Interviewer: The target is the Toprim domain of recombination protein RecR from Pelodictyon phaeoclathratiforme: SVICVVESPVDMLAFEKTGHYKGLYHVLHGVISPLDGIGPDDIKVRELLLRFTMPQSPAVREVVLALNPTIEGETTALYLSKLLKPLGIHVTKIARGIP

The starting binder is an antibody Fv: VH: QVQLQQSGPRLVRPSQTLSLTCAISGDSITSGDPEISWIRQSPSRGLEWLGRTFVWSVPLNDYAVSVKSRITVNPDTSRNQFTLQLNSVTPEDTALYYCARTTEIRSGGERRFEYYWGQGTLVTVSS VL: QSALTQPASVSGSPGQSITISCTGTSSDVGYKNRVNWYQQHPDKAPKVLLYEVSKRPSGVSSRFSGSKSGNTASLTISGLQAEDQADYHCSSYTDVNDLVFGGGTKLTVL

Where do they meet?

Designer: The site includes a stretch of loop and helix from target I32 to D42, and a helical face from I71 to L83. Binder residues are marked HC for heavy chain or LC for light chain, numbered sequentially along each. All structures and binding effects here are computed, not measured.

Interviewer: What happens with R to F at LC position 34?

Designer: LC R34, in CDR-L1, rests against target L35 and forms a salt bridge with D36. The predicted effect is strongly negative. The mutant has no reliable modelled pose, so its contacts are unknown, but phenylalanine cannot pair with an acid, which is a plausible cause.

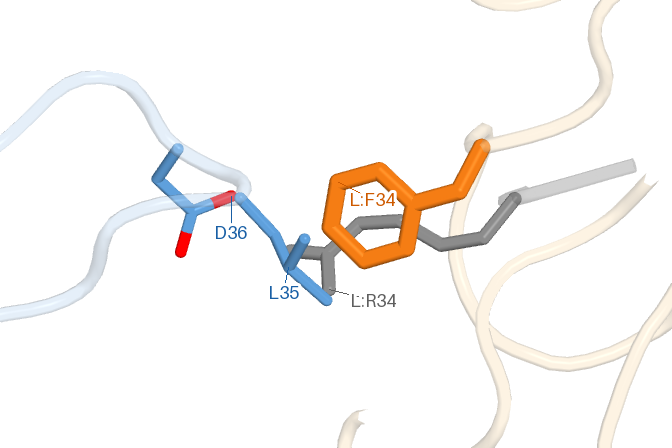
R to F at LC position 34, with the old side chain gray, the new one orange, and target L35 and D36 blue. In every panel, a dashed line is a polar contact in that particular model; only those that persist from model to model count as bonds in the text.

Interviewer: And K to H at LC position 32?

Designer: The lysine only grazes target D36 and E72. The predicted effect is neutral. Histidine brushes target L35 instead, and a few contacts shift elsewhere. Both side chains seem too peripheral here to matter much, and the starting design remains the baseline.

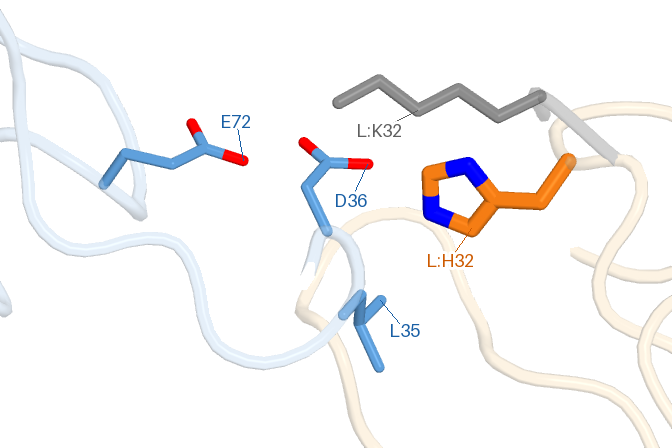
K to H at LC position 32, with target L35, D36 and E72.

Interviewer: What about E to T at HC position 104?

Designer: This CDR-H3 glutamate just reaches target G37. The mutation has a large positive predicted effect, and the mutant becomes the baseline. Threonine makes equally little contact, but HC F113 now settles against target D36 and G37, although LC E52 also comes near the like-charged D36. Removing a negative charge beside an acidic stretch may let the loop sit better; the threonine's own contacts don't explain the gain.

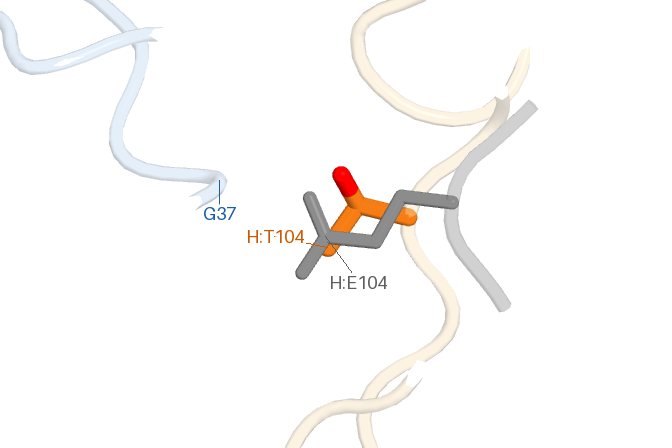
E to T at HC position 104, beside target G37.

Interviewer: How does R to Q at LC position 34 fare?

Designer: The arginine still meets target L35 and pairs with D36. Replacing it has a large negative predicted effect. Glutamine keeps the L35 contact but loses the salt bridge, and HC F113 comes away from target D36. That suggests a polar side chain is not enough without the positive charge.

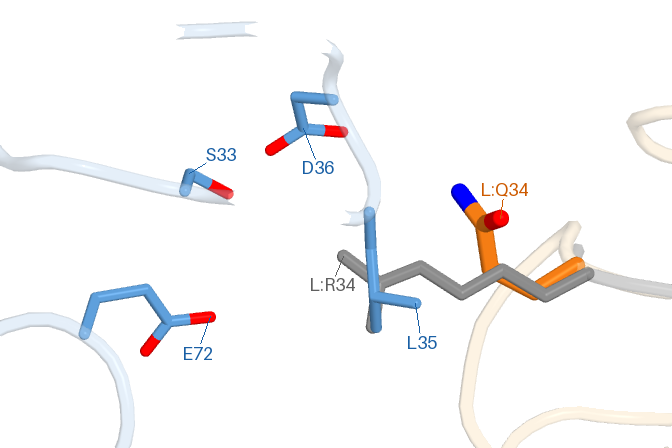
R to Q at LC position 34, with target S33, L35, D36 and E72.

Interviewer: What does D to N at HC position 33 do?

Designer: This CDR-H1 aspartate lies close to two target acids, D41 and D42. The predicted effect is positive, so the mutation joins HC T104 in the baseline. Asparagine forms a hydrogen bond to the backbone of target G37. It probably helps by removing repulsion while supplying a hydrogen bond donor of nearly the same shape.

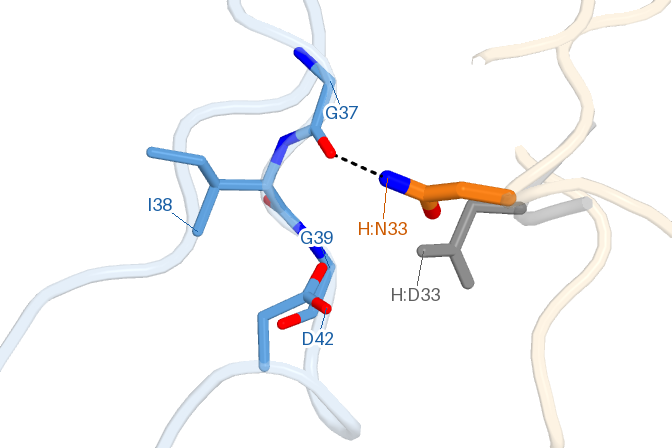
D to N at HC position 33, with target G37, I38, G39 and D42.

Interviewer: And E to G at HC position 110?

Designer: That CDR-H3 glutamate has no consistent contact with the target. The prediction is essentially unchanged, and glycine makes no lasting contact either. Whether removing an acid helps apparently depends on where it sits. The mutation is not kept.

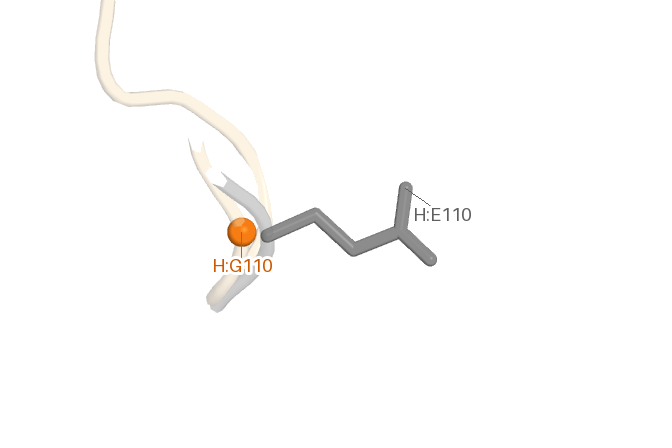
E to G at HC position 110, with no target residue close enough to draw.

Interviewer: What about F to Y at HC position 54, in CDR-H2?

Designer: The phenylalanine lies against target P34. This comes out neutral in the prediction, so the baseline stays. Tyrosine meets the same proline, suggesting that the ring does the work and the hydroxyl adds little.

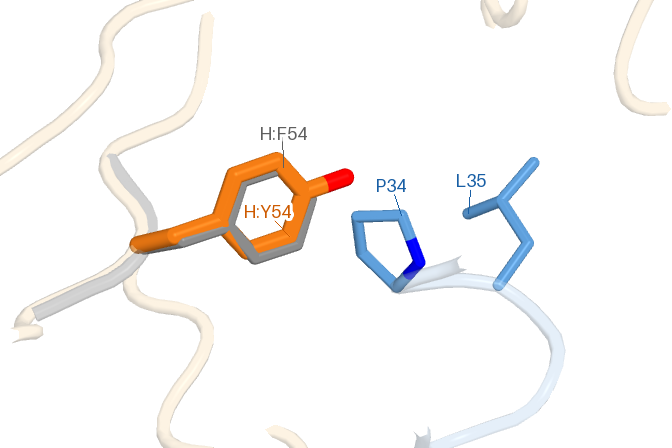
F to Y at HC position 54, beside target P34 and L35.

Interviewer: And W to Y at HC position 56?

Designer: The tryptophan spans both parts of the site, touching target I32, P34, G39, P40 and Y79. Tyrosine has a positive predicted effect and is carried into the baseline. It gives up I32 but keeps the rest, while HC F54 gains contact with target L35. The smaller ring may still cover the prolines and glycine while letting its neighbour fit more closely.

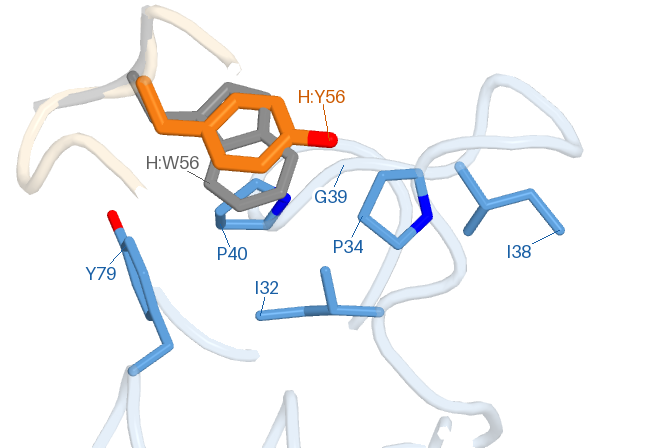
W to Y at HC position 56, among target I32, P34, G39, P40 and Y79.

Interviewer: What follows from R to G at LC position 34?

Designer: In this baseline the arginine retains its contact with target L35 and its bridge to D36. The predicted effect is sharply negative. Glycine holds no stable contact, and losing both the packing and the charge pair is the likely reason.

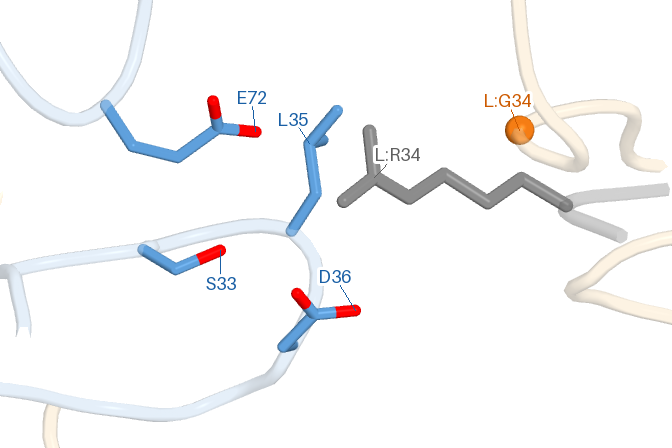
R to G at LC position 34, with target S33, L35, D36 and E72.

Interviewer: How about R to Y at HC position 111?

Designer: This CDR-H3 arginine donates a hydrogen bond to the backbone of target D36. Here the predicted effect is negative. Tyrosine also bonds to that backbone and leans against D36, but HC T104 loses contact with target G37. Arginine's positive charge may suit this acidic region better than extra ring packing does.

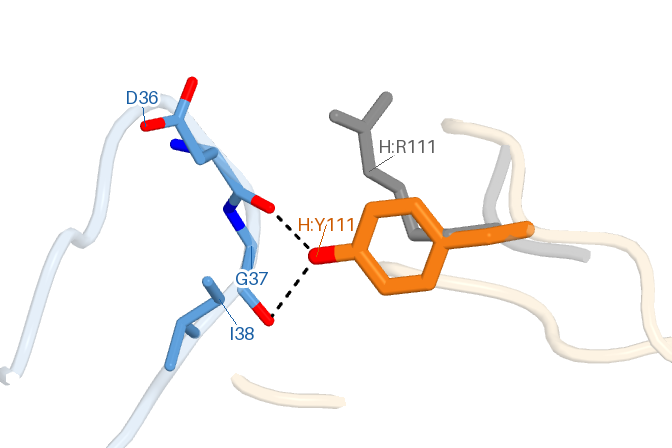
R to Y at HC position 111, with target D36, G37 and I38.

Interviewer: What happens with Y to V at HC position 56?

Designer: The tyrosine covers target P34, G39, P40 and Y79. The mutant shows a strongly negative predicted effect. Valine reaches only P40 and Y79. HC F54 shifts from target L35 to I38 and G39, and HC S57 gains a hydrogen bond to target Y79, but these adjustments apparently cannot replace a broad ring.

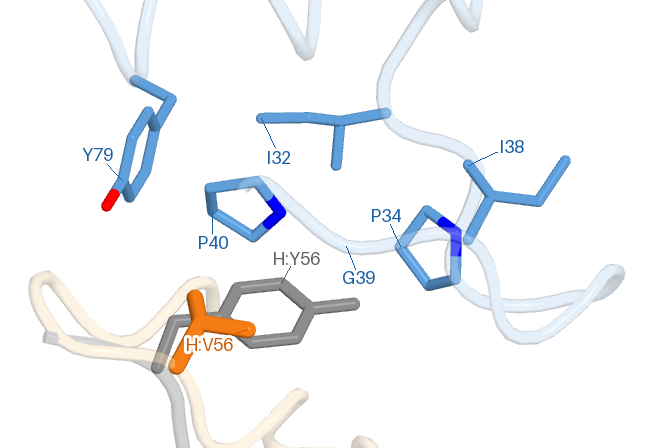
Y to V at HC position 56, among target P34, G39, P40 and Y79.

Interviewer: And L to G at HC position 60?

Designer: In the baseline, this CDR-H2 leucine sits against target Y79. The predicted effect is negative, and large. Glycine has no persistent contact, HC Y56 loses target Y79, and HC V58 loses target L83. New contacts appear, from HC P59 to target L78 and a salt bridge from LC R34 to target E72. The leucine probably braces the loop against the helix, which flexible glycine cannot do.

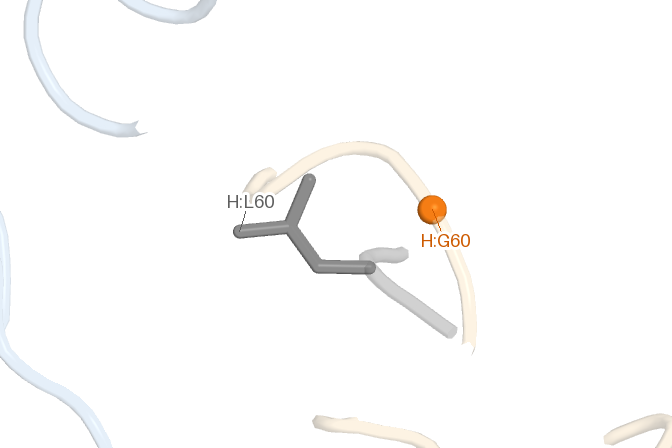
L to G at HC position 60, with the old binder laid onto the new pose and no target residue close enough to draw.

Interviewer: What does V to F at HC position 58 do?

Designer: The valine nestles against target Y79, K82 and L83. A large negative effect is predicted. Phenylalanine keeps Y79 and K82 but loses L83, so the ring may be too bulky to sit where a compact, branched side chain fits.

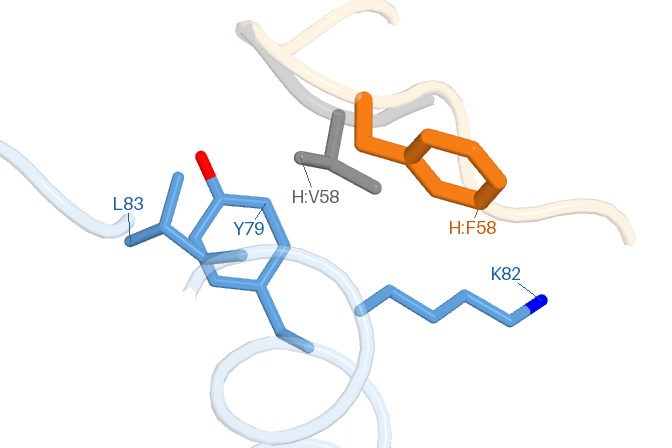
V to F at HC position 58, against target Y79, K82 and L83.

Interviewer: And next door, S to K at HC position 57?

Designer: The serine only skims target Y79. There is no appreciable predicted effect, and serine stays. Lysine reaches target L83, but the added contact may be too marginal to repay restraining a long, flexible side chain.

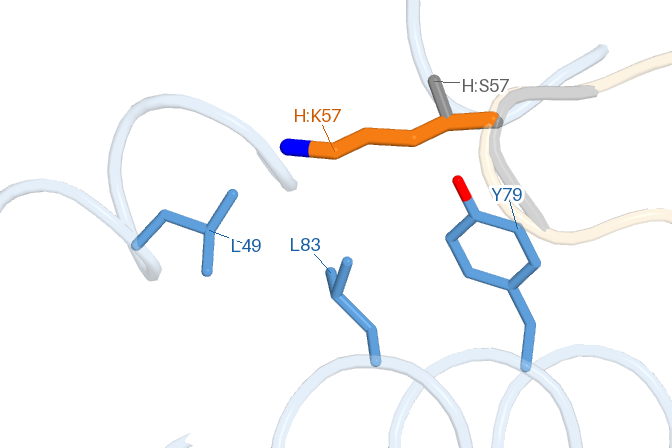
S to K at HC position 57, with target L49, Y79 and L83.

Interviewer: What about Y to F at LC position 93?

Designer: This CDR-L3 tyrosine rests on target L35. The predicted effect is neutral, leaving the baseline as it is. Phenylalanine preserves the contact, so the hydroxyl looks dispensable against this nonpolar partner.

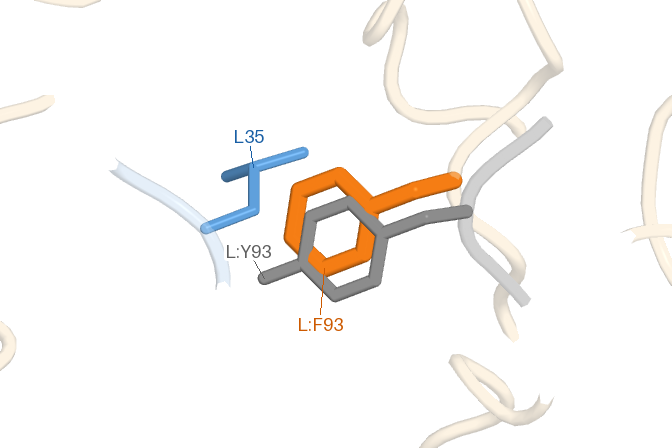
Y to F at LC position 93, beside target L35.

Interviewer: How does Y to L at HC position 56 fare?

Designer: The baseline's ring touches target P34, G39, P40 and Y79. With leucine, the predicted effect is negative. Only P40 and Y79 remain in contact, and HC N33 loses its hydrogen bonds to target D42 and the G37 backbone. Leucine costs less than valine, perhaps because it is larger, but neither offers a flat aromatic face.

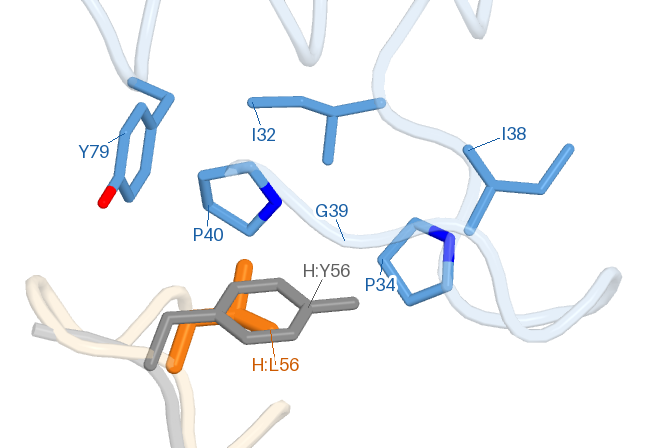
Y to L at HC position 56, among target P34, G39, P40 and Y79.

Interviewer: And L to W at HC position 60?

Designer: The leucine's partner is target Y79. The predicted effect comes out strongly negative. Tryptophan touches more of the helix, at target T75, L78 and Y79, and some contacts form elsewhere, but HC F54 loses target L35 and HC Y56 loses target P34. Its bulk may lever those rings away from the other half of the site.

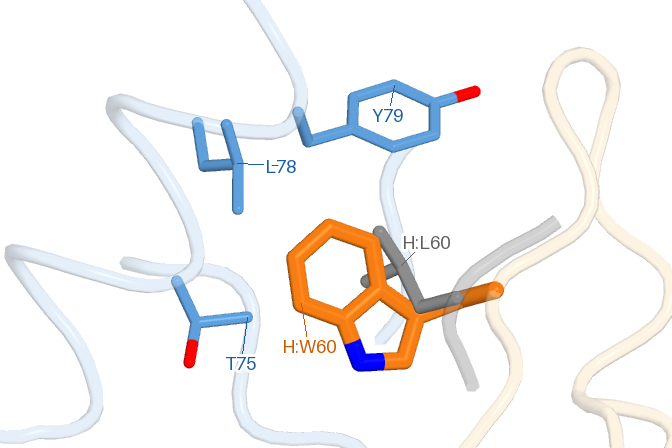
L to W at HC position 60, against target T75, L78 and Y79.

Interviewer: What happens with V to I at HC position 58?

Designer: The valine contacts target Y79, K82 and L83. Predicted binding is about the same, so valine stays. Isoleucine keeps those partners, suggesting room for a slightly larger branched side chain but no reward for it.

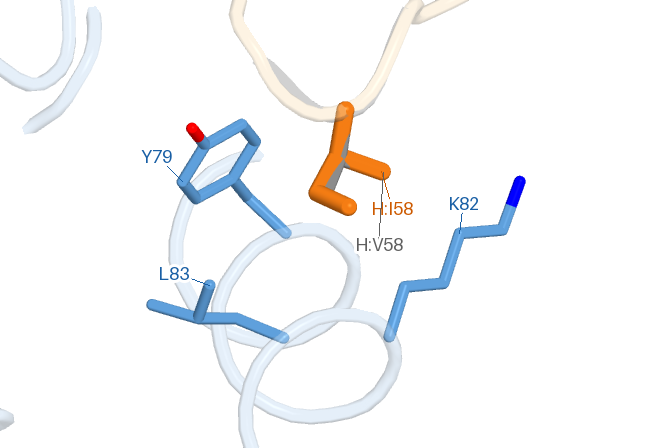
V to I at HC position 58, against target Y79, K82 and L83.

Interviewer: Which design ranks best overall?

Designer: The one with D to N at HC position 33, W to Y at HC position 56 and E to T at HC position 104. Against the start, the combined predicted effect is strongly positive, and the interface is modelled with confidence. Its sequence is: VH: QVQLQQSGPRLVRPSQTLSLTCAISGDSITSGNPEISWIRQSPSRGLEWLGRTFVYSVPLNDYAVSVKSRITVNPDTSRNQFTLQLNSVTPEDTALYYCARTTTIRSGGERRFEYYWGQGTLVTVSS VL: QSALTQPASVSGSPGQSITISCTGTSSDVGYKNRVNWYQQHPDKAPKVLLYEVSKRPSGVSSRFSGSKSGNTASLTISGLQAEDQADYHCSSYTDVNDLVFGGGTKLTVL

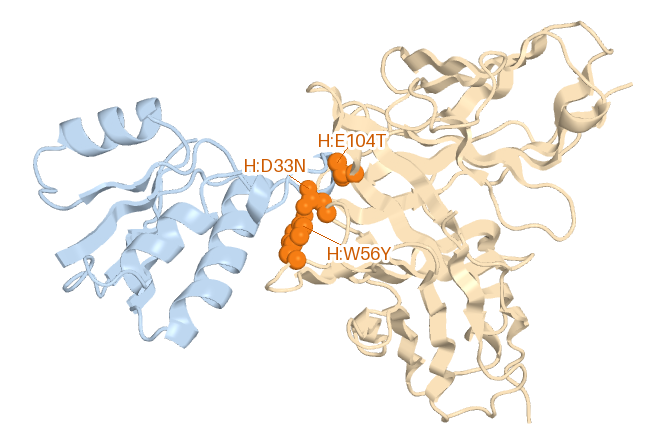
The whole final complex, with the target pale blue, the binder pale orange, and side chains that differ from the start as orange spheres.

Interviewer: So what does this target want from a binder?

Designer: Around its acidic stretch, from D36 to D42, the predictions favor positive or neutral polar side chains. That means arginine at LC position 34 to pair with target D36, arginine at HC position 111, and asparagine and threonine in place of acids at HC positions 33 and 104. HC R106 also bridges to target D42 in the model, though no mutant tests it.

Across the nonpolar surface, they favor a close match in size: tyrosine at HC position 56 to span target P34, G39, P40 and Y79, valine or isoleucine at HC position 58, and leucine at HC position 60. Either phenylalanine or tyrosine serves at HC position 54 and LC position 93, over target P34 and L35.

The predictions argue against replacing LC R34 or HC R111, trading the ring at HC position 56 for an aliphatic side chain, stripping HC position 60 to glycine, or crowding HC positions 58 and 60 with large aromatics, even when that adds contacts.